Mutants of a minibinder against an Actinomycetes PqqD family protein

Target, the PqqD family protein: MMAITTAPGVTQRMLANGHLELTCRTTNRHIECEPVAAAMWIALKQHNGDVDQAATTLSTLWETNEDDTRYDLIALAGSLCSLGMATES

Starting minibinder, 65 residues: RLRAAYLYERLDGGLRPVNDPERIELTPEQEAEFMRYVEKAAGSDDPELMMEAFRIYYKILRRSQ

Predicted starting complex, target first:
């Protein structure tokens, strides 16, 4: 089972423009997630990094195809891992 | 499928896209609606309020398509 968790030293903060900012203390990198990406990240955290549960929650809430949502979540997770903001376990 | 994830990295010269997103623009009215929820969430930094704001954003987006 793939689980996506927050990397060590990373904090999050919602900005006044509606983006979610992820900041890594270790690398000094700053990433802004537009609202859809931000929701995906928050849903992952709510489900302890479980992509399947996050996809079910988001697809139900958004009335979208669950497989497409899961694909988008996996793509987001890959990007955040590449940027050092998340880890895959 | 509605969107790929949209990420930016903040560098000395400003924001640079990390991936190749399709931009979706809201009308001023839609932005105002979304910002009312952002104001509540950002002031509290509460994950539940954040998710509520993002849920509203998505519903607004669906109505415009």
């Amino acid at each position: 089972m793939m689980a996506i968790t927050t990397a060590p030293g990373v904090t999050q903060r919602m900005l006044a423009n509606g983006h979610l900012e992820l900041t890594c203390r270790t690398t000094n990198r700053h990433i802004e997630c537009e609202p859809v990406a931000a929701a995906m990240w928050i849903a992952l955290k709510q489900h302890n990094g479980d992509v399947d549960q996050a996809a079910t929650t988001l697809s139900t809430l958004w009335e979208t195809n669950e497989d497409d949502t899961r694909y988008d979540l996996i793509a987001l997770a890959g990007s955040l891992c590449s940027l050092g903001m998340a880890t895959e376990s | 499928r509605l969107r790929a994830a949209y990420l930016y990295e903040r560098l000395d010269g400003g924001l640079r896209p990390v991936n190749d997103p399709e931009r979706i623009e809201l009308t001023p009215e839609q932005e105002a609606e979304f910002m009312r929820y952002v104001e509540k969430a950002a002031g509290s930094d509460d994950p539940e309020l954040m998710m509520e704001a993002f849920r509203i954003y998505y519903k607004i987006l669906r109505r415009s398509q």

The site had two adjoining parts. In one, the binder's first strand paired with the target's backbone from His30 to Glu34, beside a hydrophobic patch formed by target Ile31, Cys33, Leu76 and Leu80. In the other, the binder's two helices covered target Met14, the target helix beginning at Pro35, and the surface around target Leu61 and Trp62.

All structures and binding effects described here were computed, and none was measured. Each mutant was made from the best design so far, called the parent, and compared with it. Residues belong to the binder unless marked as the target's.

1. Tyrosine 8 to asparagine with arginine 55 to threonine: predicted to be a far better binder. On the first strand, Asn8 kept the hydrogen bonds to target Glu34 and the target's Glu32 backbone, giving up only the ring's packing. On the second helix, Arg55 had rested against target Leu61, whereas Thr55 also reached target Trp62, and nearby Met51 gained target Leu58 and Leu61. A short, uncharged side chain may have suited this hydrophobic surface better, although the mutations were not tested apart. Both were carried forward in the new parent.

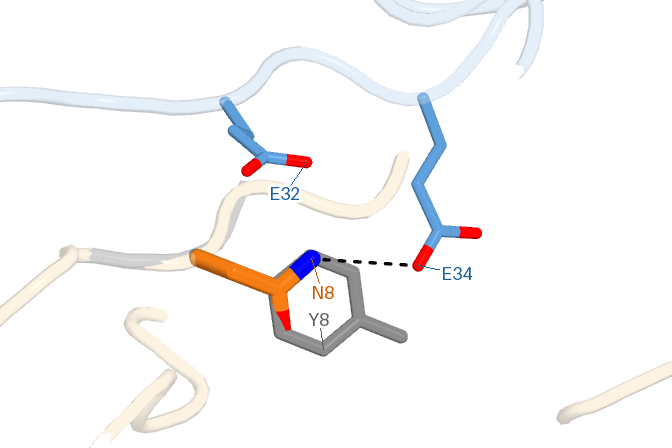
Tyrosine 8 to asparagine beside target Glu32 and Glu34, with the old side chain gray, the new one orange and target residues blue. Dashes in these pictures mark polar contacts in a single prediction; a bond that most other predictions lack is treated as absent in the text.

2. In terms of predicted binding, phenylalanine 34 to leucine with tyrosine 58 to phenylalanine was a large step backward from the parent. Phe34, on the first helix, had lain against target Gly18 and Pro35, but leucine made no lasting contact. Phe58, on the second helix, still met target Trp62 and Thr64. The contacts suggested that the missing ring at 34 mattered, without excluding a role for the hydroxyl at 58.

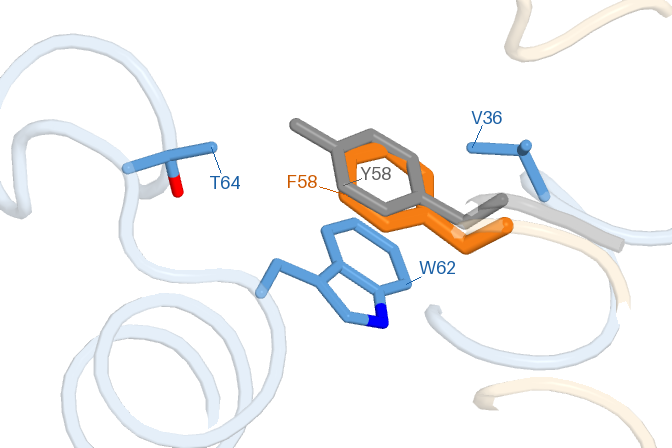
Tyrosine 58 to phenylalanine, with target Val36, Trp62 and Thr64.

3. With asparagine 8 to tyrosine and glutamate 31 to phenylalanine, the modelled grip on the target neither tightened nor loosened appreciably. Tyr8 kept the hydrogen bonds and again leaned on target Glu34, while position 31, on the first helix, engaged the target in neither form. Small shifts elsewhere may have balanced out, with Phe54 gaining target His19 and Leu20 as Met51 lost target Ala39 and Leu58. The parent was kept.

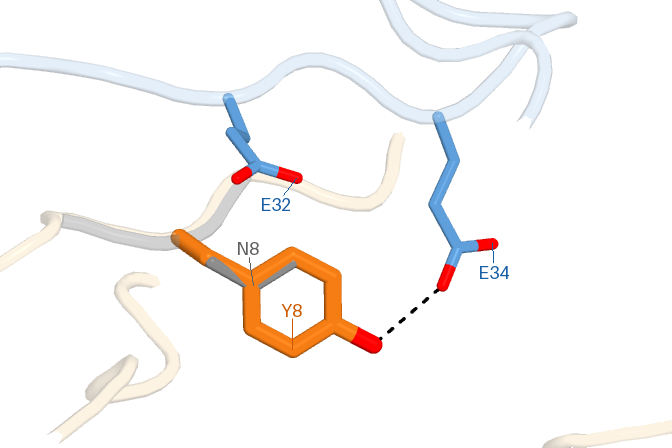
Asparagine 8 to tyrosine, with target Glu32 and Glu34.

4. Following arginine 3 to asparagine and phenylalanine 54 to valine, computed affinity fell far below the parent's. Arg3, in the opening loop, had formed a salt bridge with target Asp68 that neutral asparagine could not replace. On the second helix, Val54 retained target Pro35 and Ala39 but fell short of target Met14 and Ala38. Val38 and Ala41 also lost target Met14, so removing the large ring may have loosened the surrounding hydrophobic cluster.

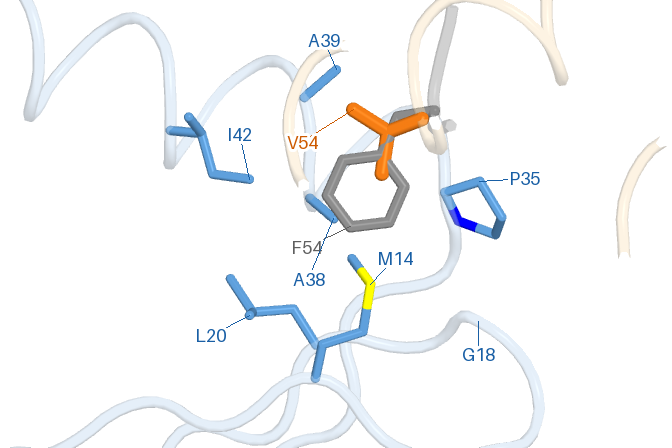
Phenylalanine 54 to valine among target residues including Met14, Pro35, Ala38 and Ala39.

5. For valine 38 to threonine with tyrosine 58 to methionine, the predicted binding verdict was unfavorable. Thr38, on the first helix, kept valine's contacts with target Met14 and Gly18 but brought a hydroxyl into a largely nonpolar spot. Met58 held target Trp62 and lost target Thr64. Either change could have been costly, and a new salt bridge from Arg62 to target Glu63 did not compensate.

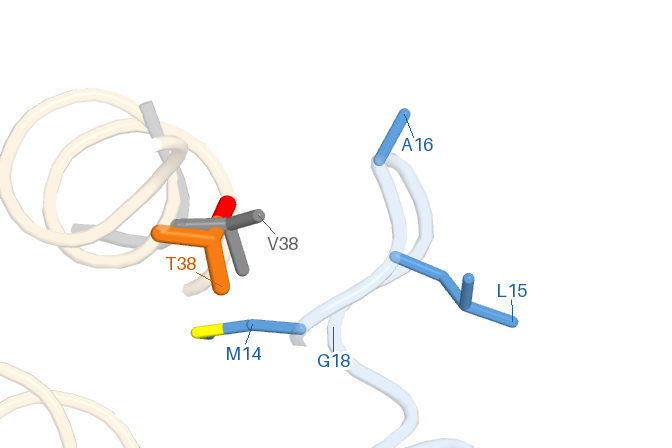
Valine 38 to threonine, with target Met14, Leu15, Ala16 and Gly18.

6. Swapped into the parent, asparagine 8 to arginine and tyrosine 57 to glutamine were predicted to impair binding severely. The mutant could not be placed reliably on the target, so its contacts were unknown. In the parent, Asn8 had hydrogen-bonded to target Glu32 and Glu34, and Tyr57, on the second helix, had covered target Pro35 and Val36. Glutamine would plausibly cover that nonpolar surface less well, but a disturbance of the strand was also possible.

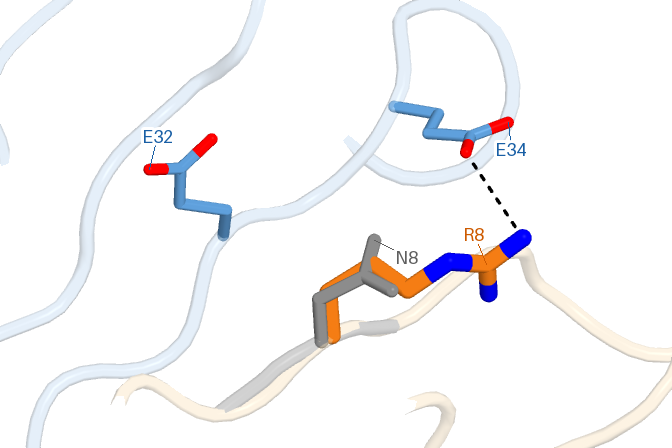
Asparagine 8 to arginine, with target Glu32 and Glu34.

7. Leucine 7 to phenylalanine with proline 47 to tryptophan: a worse binder, by prediction. Leu7 had pointed from the first strand into the patch of target Ile31, Cys33, Leu76 and Leu80. Phe7 traded target Leu80 for target Ser79 and Leu83, while Asn8 lost its bond to target Glu34 and Leu15 left target Glu32. The bulkier ring may have nudged the strand out of place. Trp47, on the second helix, reached target Gln12 and Ile42, but the added contact brought no net benefit.

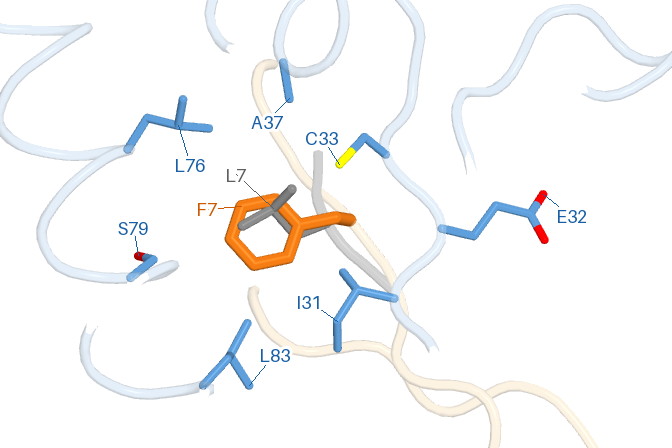
Leucine 7 to phenylalanine among target residues including Ile31, Cys33, Leu76, Ser79 and Leu83.

8. In terms of computed binding, asparagine 8 to tyrosine with glutamate 39 to arginine was neither a clear gain nor a clear loss. Tyr8 behaved as in mutant 3, and position 39, on the first helix, had no stable target contact with either charge. Tyrosine had now returned twice without evident cost, hinting that the gain in mutant 1 owed more to Thr55, although each return came with another mutation. The parent stayed unchanged.

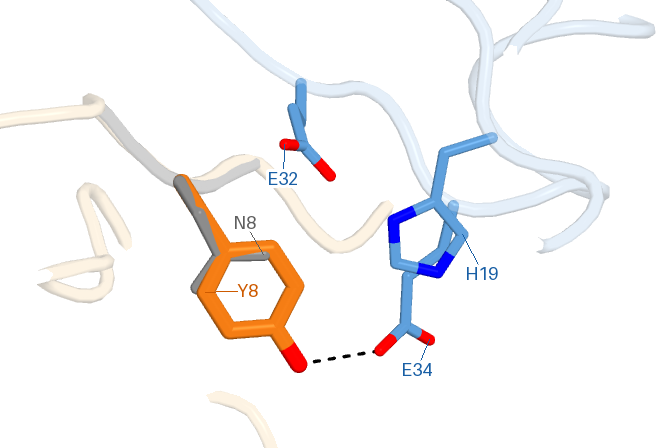
Asparagine 8 to tyrosine, with target His19, Glu32 and Glu34.

9. With tyrosine 6 to methionine and leucine 7 to methionine, the predicted grip on the target loosened. The mutated residues' own contacts did not explain this, since Met6, just before the strand, kept its backbone bond to target Glu34, and Met7 met the same patch as leucine. As in mutant 7, however, Asn8 lost target Glu34 and Leu15 lost target Glu32. Flexible methionines may have held the strand less firmly.

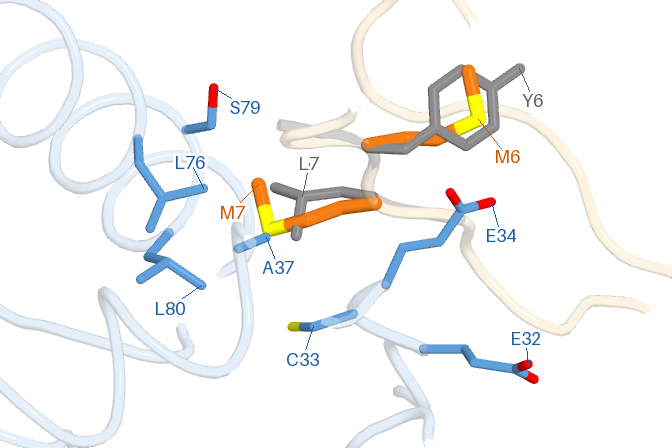
Tyrosine 6 to methionine and leucine 7 to methionine near target Glu32, Cys33, Glu34, Leu76 and Leu80.

10. After arginine 23 to tryptophan and alanine 53 to valine, expected affinity decreased sharply relative to the parent. Loop residue 23 lost its salt bridge to target Glu34, and Asn8 lost its bond to the same glutamate. On the second helix, Val53 pressed against target Met14, which alanine had only grazed. Gly43 and Ser44 gained backbone bonds to that methionine, but Met51 left target Leu58 and Leu61. Both the missing charge and this repacking could have contributed.

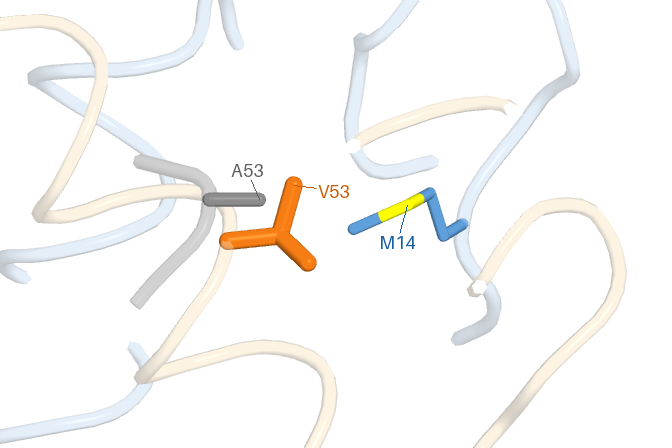
Alanine 53 to valine, with target Met14.

11. For leucine 2 to glycine with leucine 7 to aspartate, the computed binding verdict was unfavorable. Leu2, in the opening loop, had only brushed target Val36 and Asp72, and neither new residue held on to the target. The binder shifted, losing the backbone bonds from Tyr6 to target Glu34 and from Asn8 to target Glu32, while Leu11 found target Leu83 and Arg16 paired with target Glu34. Burying a carboxylate in a hydrophobic patch is costly, which may have driven the shift.

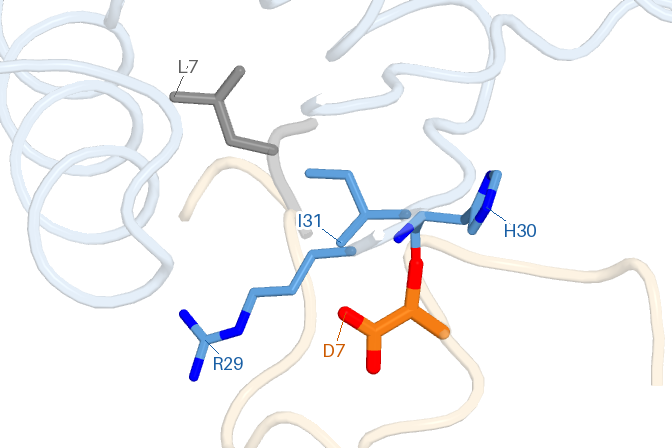
Leucine 7 to aspartate, with the old binder laid onto the new pose beside target Arg29, His30 and Ile31.

12. Introduced into the parent, tyrosine 58 to valine and lysine 59 to methionine left predicted binding about the same. Val58 kept target Trp62 but lost target Thr64. Next to it on the helix, Lys59 had scarcely reached target Leu61, whereas Met59 settled against target Trp62, as did Leu2. A ring at 58 therefore seemed dispensable, at least when other nonpolar side chains helped cover the tryptophan. Neither mutation was kept.

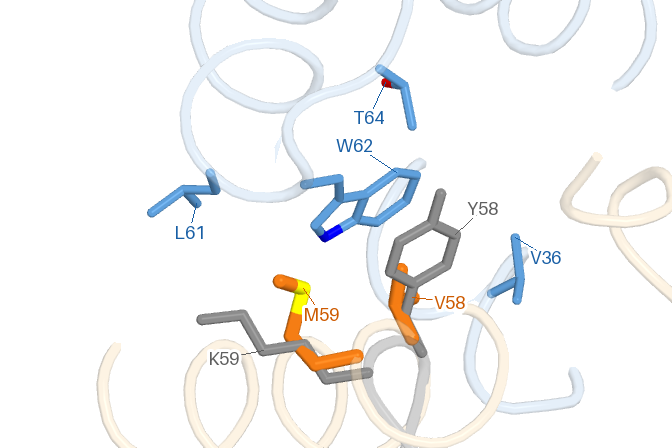
Tyrosine 58 to valine and lysine 59 to methionine, with target Val36, Leu61, Trp62 and Thr64.

13. Alanine 41 to valine with threonine 55 to tryptophan: expected to be a far worse binder. No trustworthy arrangement of the complex emerged, leaving only the old contacts as evidence. Ala41, on the first helix, had sat against target Met14, and Thr55 against target Leu61 and Trp62. Both mutations enlarged side chains that already touched the target, so crowding was a plausible cause.

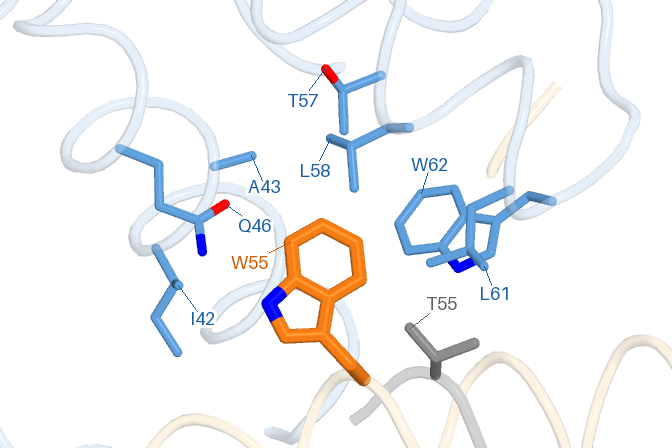
Threonine 55 to tryptophan among target residues including Ile42, Leu58, Leu61 and Trp62.

14. In terms of modelled binding, arginine 1 to tyrosine with arginine 23 to glutamine was a step backward. The parent's N-terminal Arg1 had formed salt bridges with target Asp68 and Asp72, and tyrosine only skimmed the latter. Gln23 gave up the salt bridge to target Glu34. Each mutation removed a positive charge facing acidic target residues, which probably explained the decline, though their shares could not be separated.

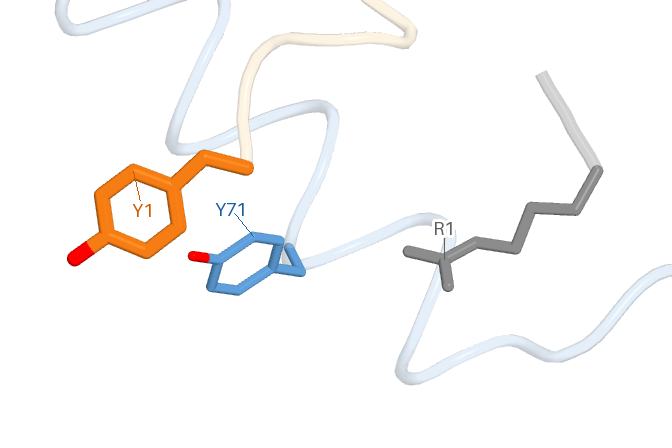
Arginine 1 to tyrosine, with the old binder laid onto the new pose beside target Tyr71.

15. With arginine 23 to tryptophan and valine 38 to serine, the computed grip loosened greatly. The salt bridge to target Glu34 disappeared again. Ser38 hydrogen-bonded to the backbone of target Ala16 but gave up valine's packing against target Met14 and Gly18. Taken with mutants 5, 10 and 14, this suggested preferences for a nonpolar residue at 38 and a positive one at 23, although neither position was ever changed alone.

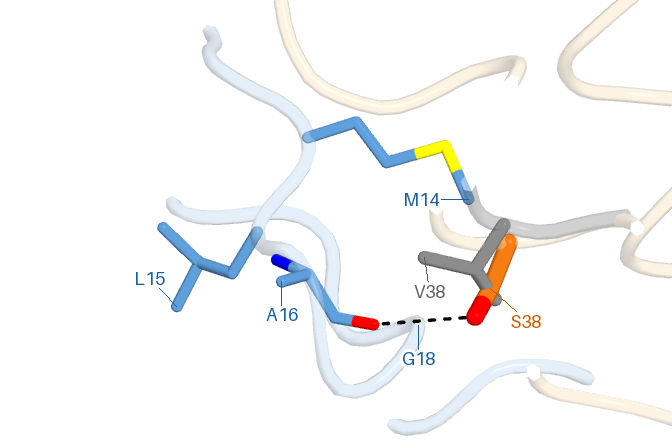
Valine 38 to serine, with target Met14, Leu15, Ala16 and Gly18.

16. Following alanine 4 to leucine and alanine 42 to lysine, predicted affinity increased over the parent's. Ala4 had made no lasting contact, whereas Leu4 reached target Val36, and neighboring Ala5 gained target Met40. Lys42, in the loop between the helices, kept alanine's glancing contact with target Met14 and also brushed target Ala16. Better hydrophobic coverage by the opening loop was a plausible explanation, but lysine could also have helped. Both mutations were carried forward in the new parent.

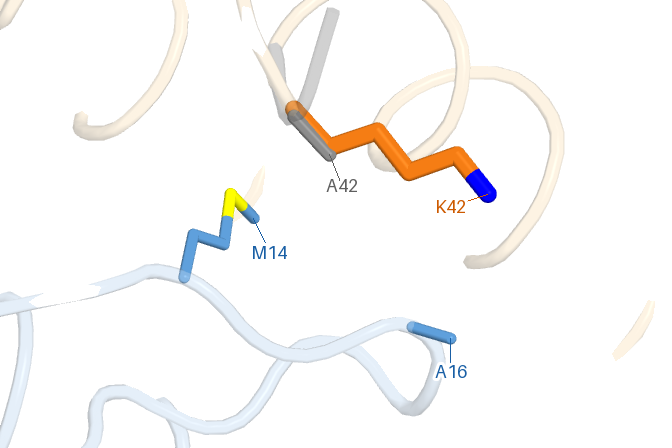
Alanine 42 to lysine, with target Met14 and Ala16.

17. Swapped into that parent, alanine 5 to phenylalanine and leucine 15 to threonine impaired modelled binding. In the opening loop, Phe5 kept target Ala37 and Met40 and added target Ala75 and Leu76. Around it, however, Leu4 lost target Val36, Leu7 lost target Leu80, and Asn8 lost its bond to target Glu34. Thr15, on the second strand, no longer rested on target Glu32. The ring may have displaced its neighbors while the shorter threonine withdrew support. The parent was retained.

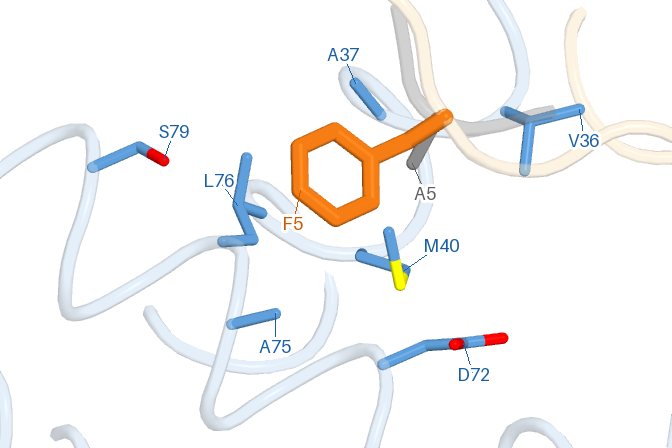
Alanine 5 to phenylalanine among target residues including Val36, Ala37, Met40, Ala75 and Leu76.

The best design overall was mutant 16, which had a confidently modelled interface and was predicted to bind far better than the start. It carried alanine 4 to leucine, tyrosine 8 to asparagine, alanine 42 to lysine and arginine 55 to threonine.

Final sequence: RLRLAYLNERLDGGLRPVNDPERIELTPEQEAEFMRYVEKAKGSDDPELMMEAFTIYYKILRRSQ

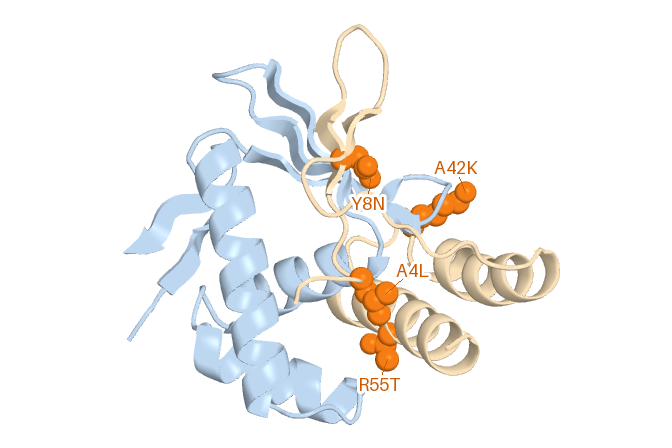
The whole final complex, with the target pale blue, the binder pale orange and side chains that differ from the start as orange spheres.

Along the target's strand, the predictions favored backbone pairing through binder positions 6, 8 and 10, with leucine at 7 filling the adjacent hydrophobic patch. Position 8 accepted asparagine or tyrosine, and the best opening loop combined a hydrophobic Leu4 with a small Ala5. Complementary charges surrounded this pairing, notably Arg23 against target Glu34. Salt bridges from Glu9 to target Arg29 and from Arg10 to target Glu32 were also present but never tested.

Across the helices, the predictions favored aromatic residues at 34, 54 and 57 around target Pro35, with compact, nonpolar Val38 and Ala41 against target Met14. The best design also had a short, uncharged Thr55 at target Trp62 and the unvaried Met51 spanning the neighboring hydrophobic surface. The changes to avoid were shrinking those aromatic residues, removing arginines that faced target acids, putting polar groups at 7 or 38, and adding bulk at 5, 7, 41, 53 or 55. Because the mutations came in pairs, each of these preferences remained an inference.